Client: The target is a plasmid stabilization protein from Flavobacterium.

Target sequence: MGARNTEHKKSYTLEITDNYHFTLRQIVYYIAFEQKQPLNALKVGEGINKAMIKIVKNPLLYAECENIPTKTKMYREAGYKSWLNIFKVKSNEVTILGVISGKQKPNRFKKMTK

Starting minibinder: MKKLSKKERKEFAKRKAKEFKKLHKSGKASNKELAEVLIDFILIAAKKASELTEEEYDEFFEEGRKALNLSDEEIEKLFE

A model of the two together, with the target as the first chain:
């Protein structure tokens, strides 16, 4: 069973949107300055980036984002702690749309697709 | 072909650390300004991530951390 899906996991490209950078900054700044946890802010920022980098290896292993359902399950999520990297898989392309708290309202998730 | 080599990434991290230390030593920057420079490294690393494997990302981040050589206490002080 292990080899059936090998062609999809070998050739994805990774595109990172401006919204990812914007949302990452908002999270890190909030933890550092609002929550007054600067060491945790730096660790969380590093972890979100690393989780995002891992996606391109095998994007189809990640669950569909239930807040953005599609027939092809093209919008998916990858977690780090309480945060979710939201991304799109289409053809050989992985596009990182943003990072958001898993507790956000569904409309916040859907806005990333526009 | 515009990817930075391992050597170039190491030099980049050292250069950013040197910029931070020069700004810090000048005595002209506020703690908040210095804290924002540290946060900027994370944001810059994200911009380079599309070109990096997980291992390359870990090396890049570690080189920056080593070059800065700041203790946890020193970092926390910048955000006070």
């Amino acid at each position: 069973m292990g080899a059936r899906n090998t062609e999809h996991k070998k050739s994805y490209t990774l595109e990172i949107t401006d919204n990812y950078h914007f949302t990452l900054r908002q999270i890190v700044y909030y933890i550092a300055f609002e929550q007054k946890q600067p060491l945790n802010a730096l660790k969380v920022g590093e972890g979100i980036n690393k989780a995002m980098i891992k996606i391109v290896k095998n994007p189809l292993l990640y669950a569909e984002c239930e807040n953005i359902p599609t027939k092809t399950k093209m919008y998916r999520e990858a977690g780090y702690k309480s945060w979710l990297n939201i991304f799109k898989v289409k053809s050989n392309e992985v596009t990182i749309l943003g990072v958001i708290s898993g507790k956000q309202k569904p409309n916040r998730f859907k806005k990333m697709t526009k | 072909m515009k990817k930075l080599s391992k050597k170039e990434r190491k030099e980049f991290a050292k250069r950013k650390a040197k910029e931070f230390k020069k700004l810090h030593k000048s005595g002209k920057a506020s703690n908040k300004e210095l804290a924002e420079v540290l946060i900027d490294f994370i944001l810059i690393a994200a911009k380079k991530a599309s070109e990096l494997t997980e291992e390359e990302y870990d090396e890049f981040f570690e080189e920056g951390r080593k070059a800065l050589n700041l203790s946890d206490e020193e970092i926390e002080k910048l955000f006070e």

Consultant: All structures and binding outcomes here are computed predictions rather than measurements.

Client: The first step changes the binder's isoleucine 39 to glutamate, phenylalanine 61 to tryptophan and aspartate 72 to glutamate. What happens?

Consultant: It ranks far worse than the parent, meaning the best design so far, and has no reliably modelled complex. In the parent, Ile39 rests against the target's Val28, Tyr29 and Phe33, Phe61 against its Glu46, and Asp72 against its Leu39. A charge in Ile39's nonpolar surroundings is a plausible cause, though no change is isolated.

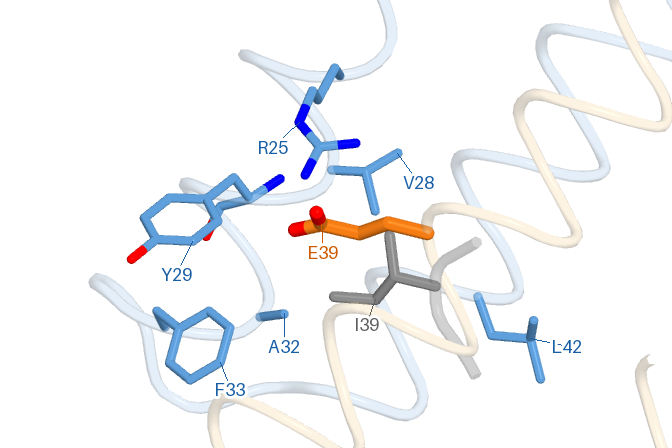
Isoleucine 39 to glutamate near Val28, Tyr29 and Phe33, with the old side chain gray, the new one orange and target residues blue. The close-ups each come from a single predicted structure, whose polar contacts are dashed; a bond that most other predictions lack is treated as absent in the text.

Client: What about tyrosine 57 to lysine?

Consultant: A large predicted loss. Tyr57 lies against the target's Glu46, Asn49, Lys50 and Ile53 and hydrogen-bonds to Asn49. With lysine, the binder's placement becomes uncertain, suggesting that a flexible, charged chain cannot replace the broad ring.

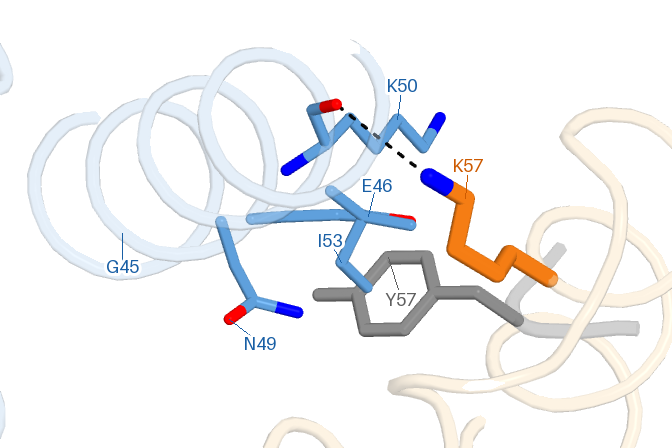
Tyrosine 57 to lysine, with target Glu46, Asn49, Lys50 and Ile53.

Client: And isoleucine 42 to glutamine, leucine 43 to glutamate and phenylalanine 79 to methionine?

Consultant: Predicted affinity falls sharply. Gln42 trades a backbone hydrogen bond with target Asn49 for a bond to the backbone of target Leu42. Glu43 forms a salt bridge with target Arg25 but loses leucine's packing on Leu24 and Arg25. Met79 only grazes target Lys36, whereas Phe79 covers Ala32, Phe33 and Pro38. The new polar bonds apparently cannot repay the lost packing.

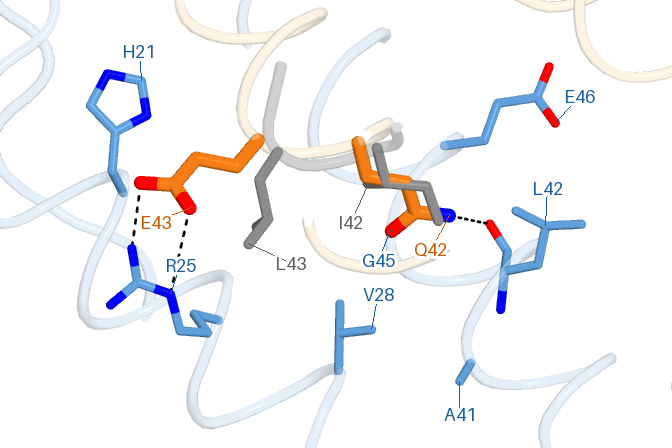
Isoleucine 42 to glutamine and leucine 43 to glutamate, with target Arg25, Leu42 and Gly45.

Client: How do threonine 53 to valine and phenylalanine 79 to threonine fare?

Consultant: They rank far worse. Either residue at loop position 53 just brushes target Ile53. Thr79 reaches the target's Lys36 and Pro38 but leaves Ala32 and Phe33, while the binder's Glu54 and Asp58 stop packing against target Lys50. The missing ring is the likelier cause.

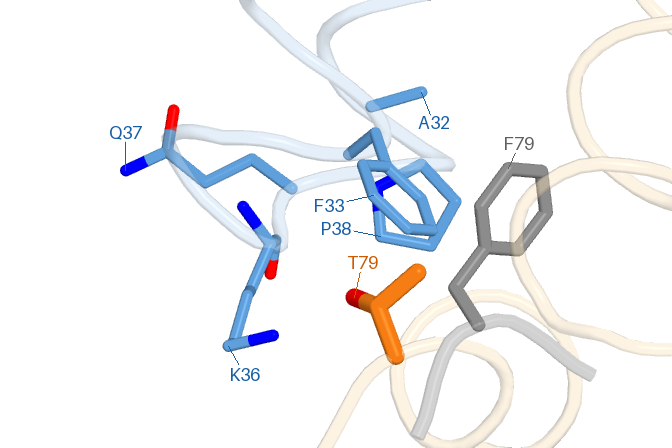
Phenylalanine 79 to threonine, with target Ala32, Phe33, Lys36 and Pro38.

Client: What of alanine 35 to glutamate with lysine 47 to glycine?

Consultant: The predicted loss is large, and no dependable complex emerges. In the parent, Ala35 touches target Phe33 and Lys47 touches target His21. Glutamate may crowd the aromatic ring, or glycine may weaken the binder's helix 2.

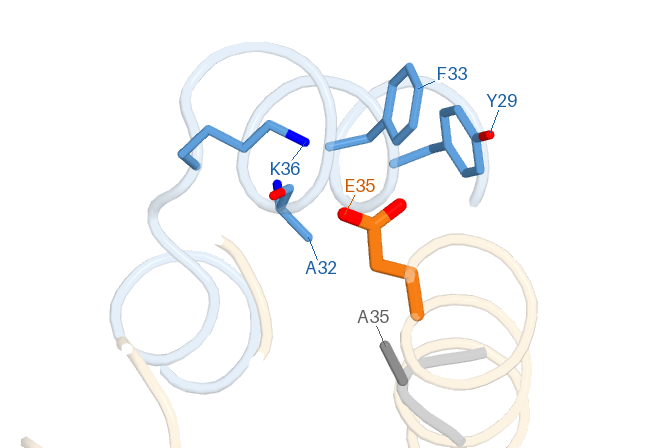
Alanine 35 to glutamate, with target Tyr29, Ala32 and Phe33.

Client: And alanine 49 to serine, glutamate 54 to lysine and phenylalanine 79 to tyrosine?

Consultant: This ranks far worse, with no trustworthy placement. The parent's Ala49 meets target Ile53, Glu54 forms a salt bridge with target Lys50, and Phe79 occupies a nonpolar patch. Reversing a charge beside lysines could hurt, as could either added hydroxyl.

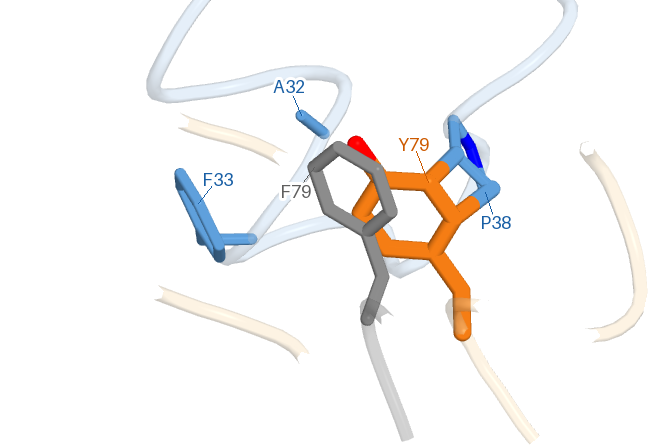
Phenylalanine 79 to tyrosine, with target Ala32, Phe33 and Pro38.

Client: What about alanine 46 to methionine and phenylalanine 61 to methionine?

Consultant: A predicted gain, and this becomes the parent. Ala46, on helix 2, hardly reaches the target, whereas Met46 settles against its Tyr20, His21, Leu24 and Asn49. Met61 keeps the contact with target Glu46, though Ile39 loses target Phe33. Filling spare room at position 46 may explain the gain, but either change could contribute.

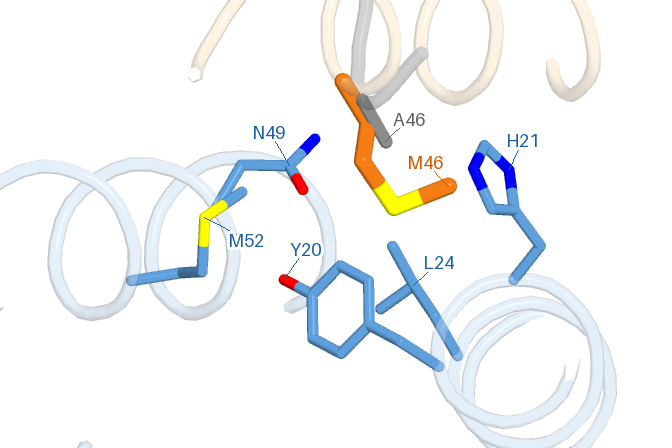
Alanine 46 to methionine, with target Tyr20, His21, Leu24 and Asn49.

Client: Then methionine 46 to threonine with glutamate 54 to glutamine?

Consultant: Predicted affinity falls, so the parent stays. Thr46 gains target Ile16 and a hydrogen bond to Asn49 but loses Leu24. Gln54 keeps target Lys54 and loses Lys50. Either the shorter side chain or the missing negative charge could be responsible.

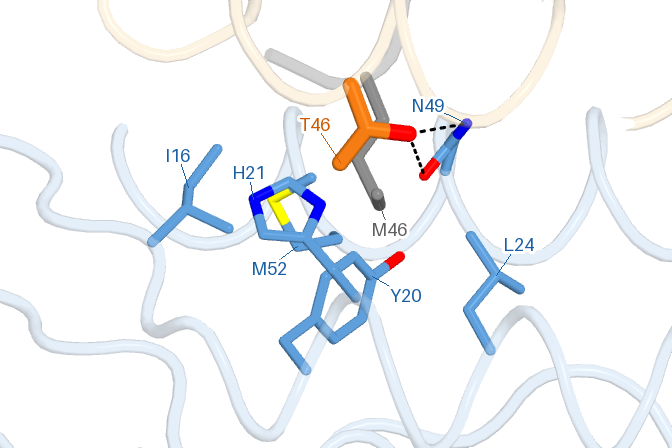
Methionine 46 to threonine, with target Ile16, His21, Leu24 and Asn49.

Client: What does threonine 53 to proline do?

Consultant: It ranks better and is carried forward. Thr53 only skims target Ile53, and Pro53 has no lasting contact, but the binder shifts. Its Ala35, Glu36 and Ile39 all gain target Phe33, while Glu36 leaves target Tyr29, Met46 leaves Tyr20 and Ala49 leaves Ile53. Proline may act indirectly, stiffening the loop between helices 2 and 3.

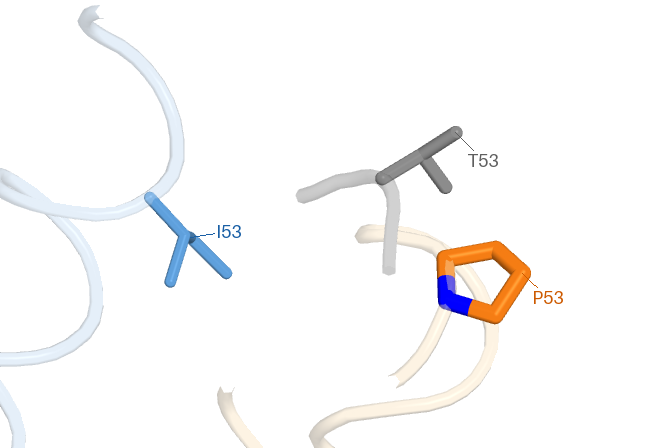
Threonine 53 to proline, with target Ile53.

Client: And aspartate 72 to glutamate by itself?

Consultant: The ranking is about level, and the change is not kept. Both acids lean on target Leu39 from helix 4, so the extra length seems unimportant. Elsewhere, binder Asp40 gains target Tyr29 and binder Ile75 loses target Pro38.

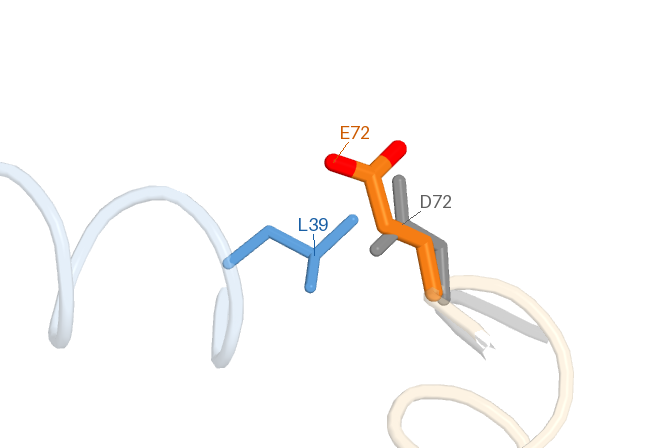
Aspartate 72 to glutamate, with target Leu39.

Client: How about glutamate 80 to serine?

Consultant: Predicted affinity is essentially unchanged, so the parent stands. Neither residue, at the binder's very end, holds a contact with the target.

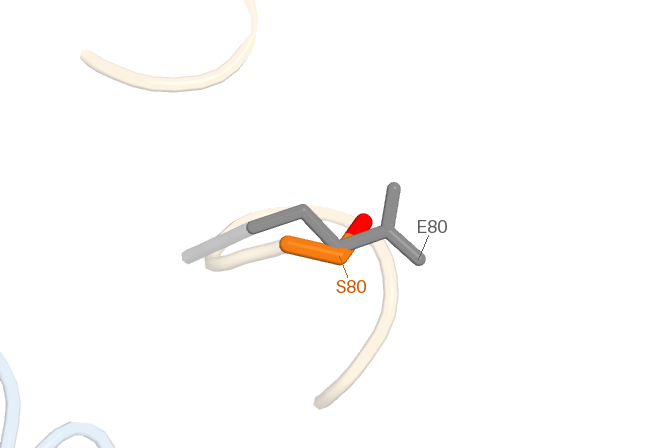
Glutamate 80 to serine, with no target residue near enough to draw.

Client: And leucine 43 to arginine with phenylalanine 79 to leucine?

Consultant: Predicted affinity drops steeply, and the complex cannot be modelled with confidence. Leu43 nestles among the target's Leu24, Arg25, Val28 and Tyr29, where arginine would bring a positive charge beside another. Leu79 also offers less surface than the ring it replaces. Both could matter.

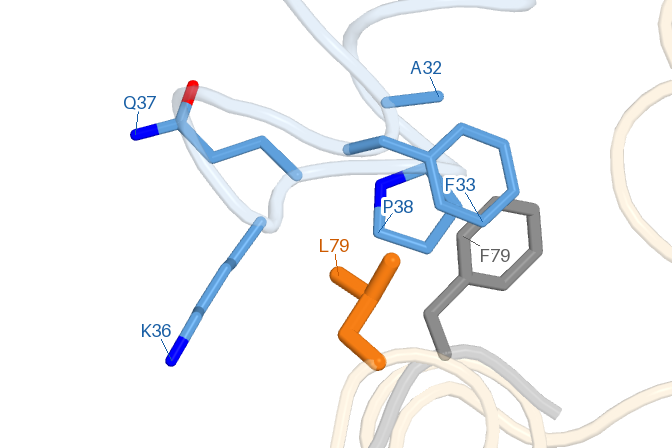
Phenylalanine 79 to leucine, with target Ala32, Phe33, Lys36 and Pro38.

Client: What about glutamate 36 to asparagine?

Consultant: It ranks about the same and is not adopted. Both side chains touch target Phe33, so that contact seems not to need the charge.

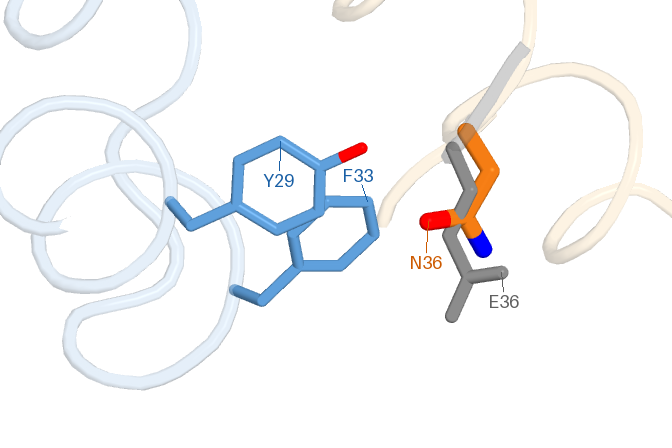
Glutamate 36 to asparagine, with target Tyr29 and Phe33.

Client: What follows from glutamate 51 to leucine, glycine 64 to leucine and aspartate 72 to glutamate?

Consultant: Predicted affinity rises, and all three enter the parent. Positions 51 and 64 have no stable target contact before or after, and Glu72 still meets target Leu39, so their own contacts do not explain it. Elsewhere, Ile39 gains target Leu42, Asp40 gains target Tyr29 and Glu54 loses target Ile53. Since Glu72 alone is neutral, one or both leucines probably help, perhaps by steadying the binder's helices.

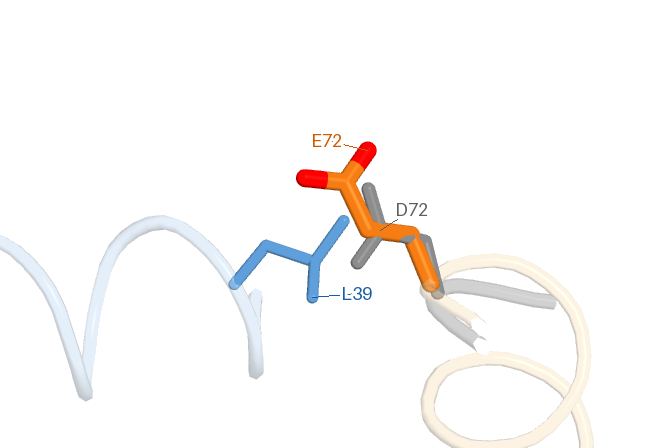
Aspartate 72 to glutamate, beside target Leu39.

Client: And serine 50 to methionine with tyrosine 57 to aspartate?

Consultant: That ranks far worse. Met50 turns serine's glancing contacts into packing against target Ile16, His21 and Ile53. Asp57, however, gives up the ring's contacts and hydrogen bond and sets a negative charge near target Glu46, which probably outweighs any benefit.

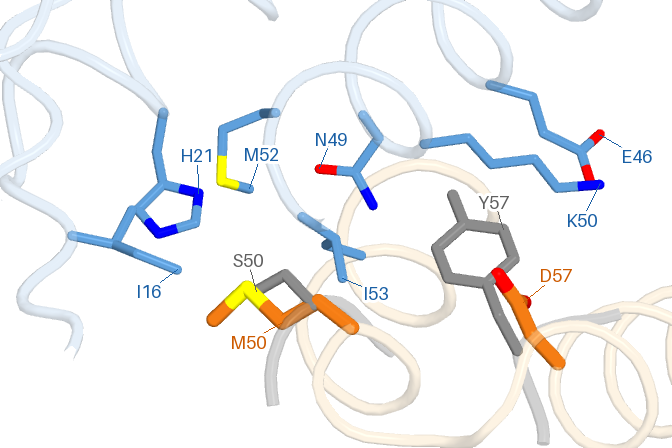
Serine 50 to methionine and tyrosine 57 to aspartate, with target Ile16, His21, Glu46 and Ile53.

Client: How about aspartate 40 to methionine, methionine 46 to arginine and tyrosine 57 to histidine?

Consultant: A large predicted loss results. Met40 forfeits aspartate's salt bridge to target Arg25 and hydrogen bond to Tyr29. Met46 in this parent lies against target Gly45 and Glu46; Arg46 does too, but lacks the backbone hydrogen bond to Asn49. His57 still bonds to target Asn49 without tyrosine's packing, hinting that this bond is not enough, though the causes cannot be separated.

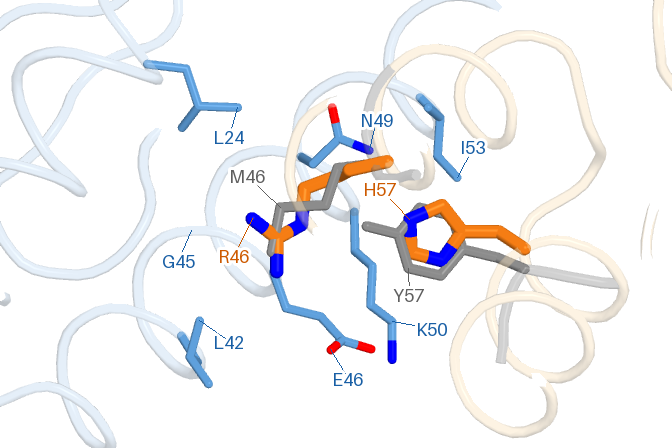
Methionine 46 to arginine and tyrosine 57 to histidine, with target Gly45, Glu46 and Asn49.

Client: And leucine 43 to tryptophan, tyrosine 57 to threonine and phenylalanine 79 to tyrosine?

Consultant: The design ranks far worse. Trp43 hydrogen-bonds to the backbone of target His21 and keeps Arg25, but leaves Leu24, Val28 and Tyr29. Thr57 scarcely reaches target Lys50 and Ile53, and binder Asp40 loses target Tyr29. Tyr79 preserves phenylalanine's contacts, so suspicion falls mainly on the other changes.

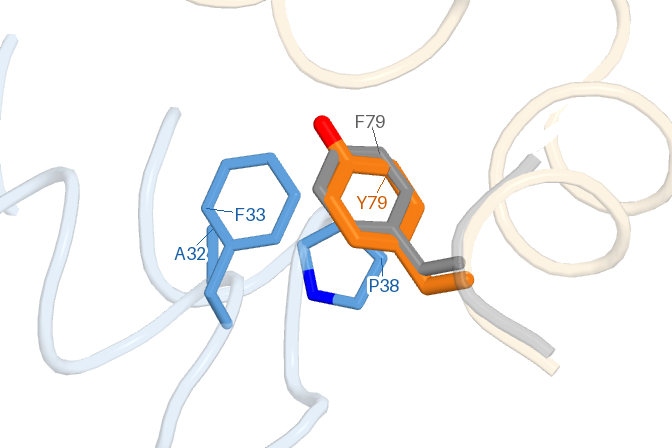
Phenylalanine 79 to tyrosine, beside target Ala32, Phe33 and Pro38.

Client: What about methionine 46 to arginine with glutamate 54 to tyrosine?

Consultant: Predicted affinity falls a long way. Tyr54 touches the target's Ile53, Val56 and Lys57 but sacrifices glutamate's salt bridges to Lys54 and Lys57. The binder moves, bringing Arg46 against target Ile16 and His21, and its Ala35, Glu36 and Ile39 come off target Phe33. Lost charge pairing and the displacement are both plausible causes.

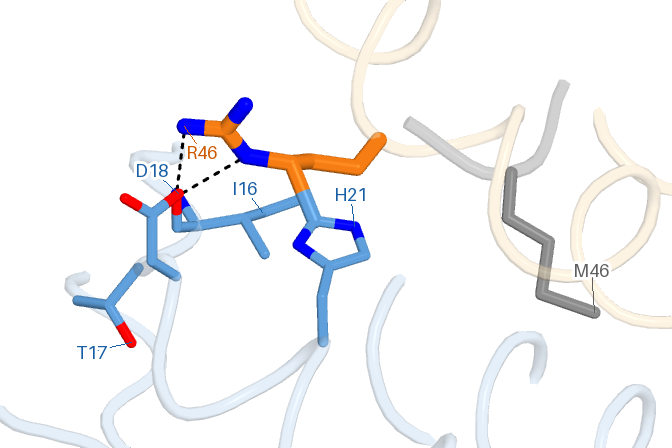
Methionine 46 to arginine, with the old binder overlaid on the new pose, near target Ile16 and His21.

Client: Which design is best overall?

Consultant: The one carrying alanine 46 to methionine, glutamate 51 to leucine, threonine 53 to proline, phenylalanine 61 to methionine, glycine 64 to leucine and aspartate 72 to glutamate. It ranks far better than the start, with a confidently predicted interface.

Final sequence: MKKLSKKERKEFAKRKAKEFKKLHKSGKASNKELAEVLIDFILIAMKKASLLPEEEYDEFMEELRKALNLSEEEIEKLFE

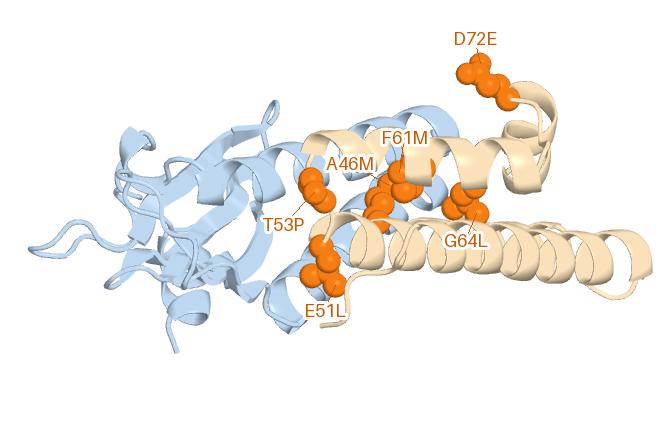
The final complex, with the target pale blue, the binder pale orange and side chains that differ from the start as orange spheres.

Client: So what does this target want from a binder?

Consultant: The predictions favor a nonpolar face on helix 2, with Ile39, Ile42 and Leu43 against the surface formed by the target's Leu24, Val28, Tyr29, Phe33 and Leu42, plus methionine at position 46. They also favor aromatic rings on the other helices: Tyr57 over target Asn49 and Ile53, and Phe79 over target Ala32, Phe33 and Pro38. Of these, only Tyr57 is tested alone.

Around that core, the modelled charges are complementary: binder Asp40 with target Arg25, Glu54 with Lys54 and Lys57, Asp58 with Lys50, and Arg65 with Glu46. Away from the interface, the predictions favor Pro53 and probably leucine at 51 or 64, while positions 36, 72 and 80 tolerate the single changes tried. They argue against putting charges at 39, 43, 46 or 57, shrinking either aromatic ring, or giving up the acid at 54.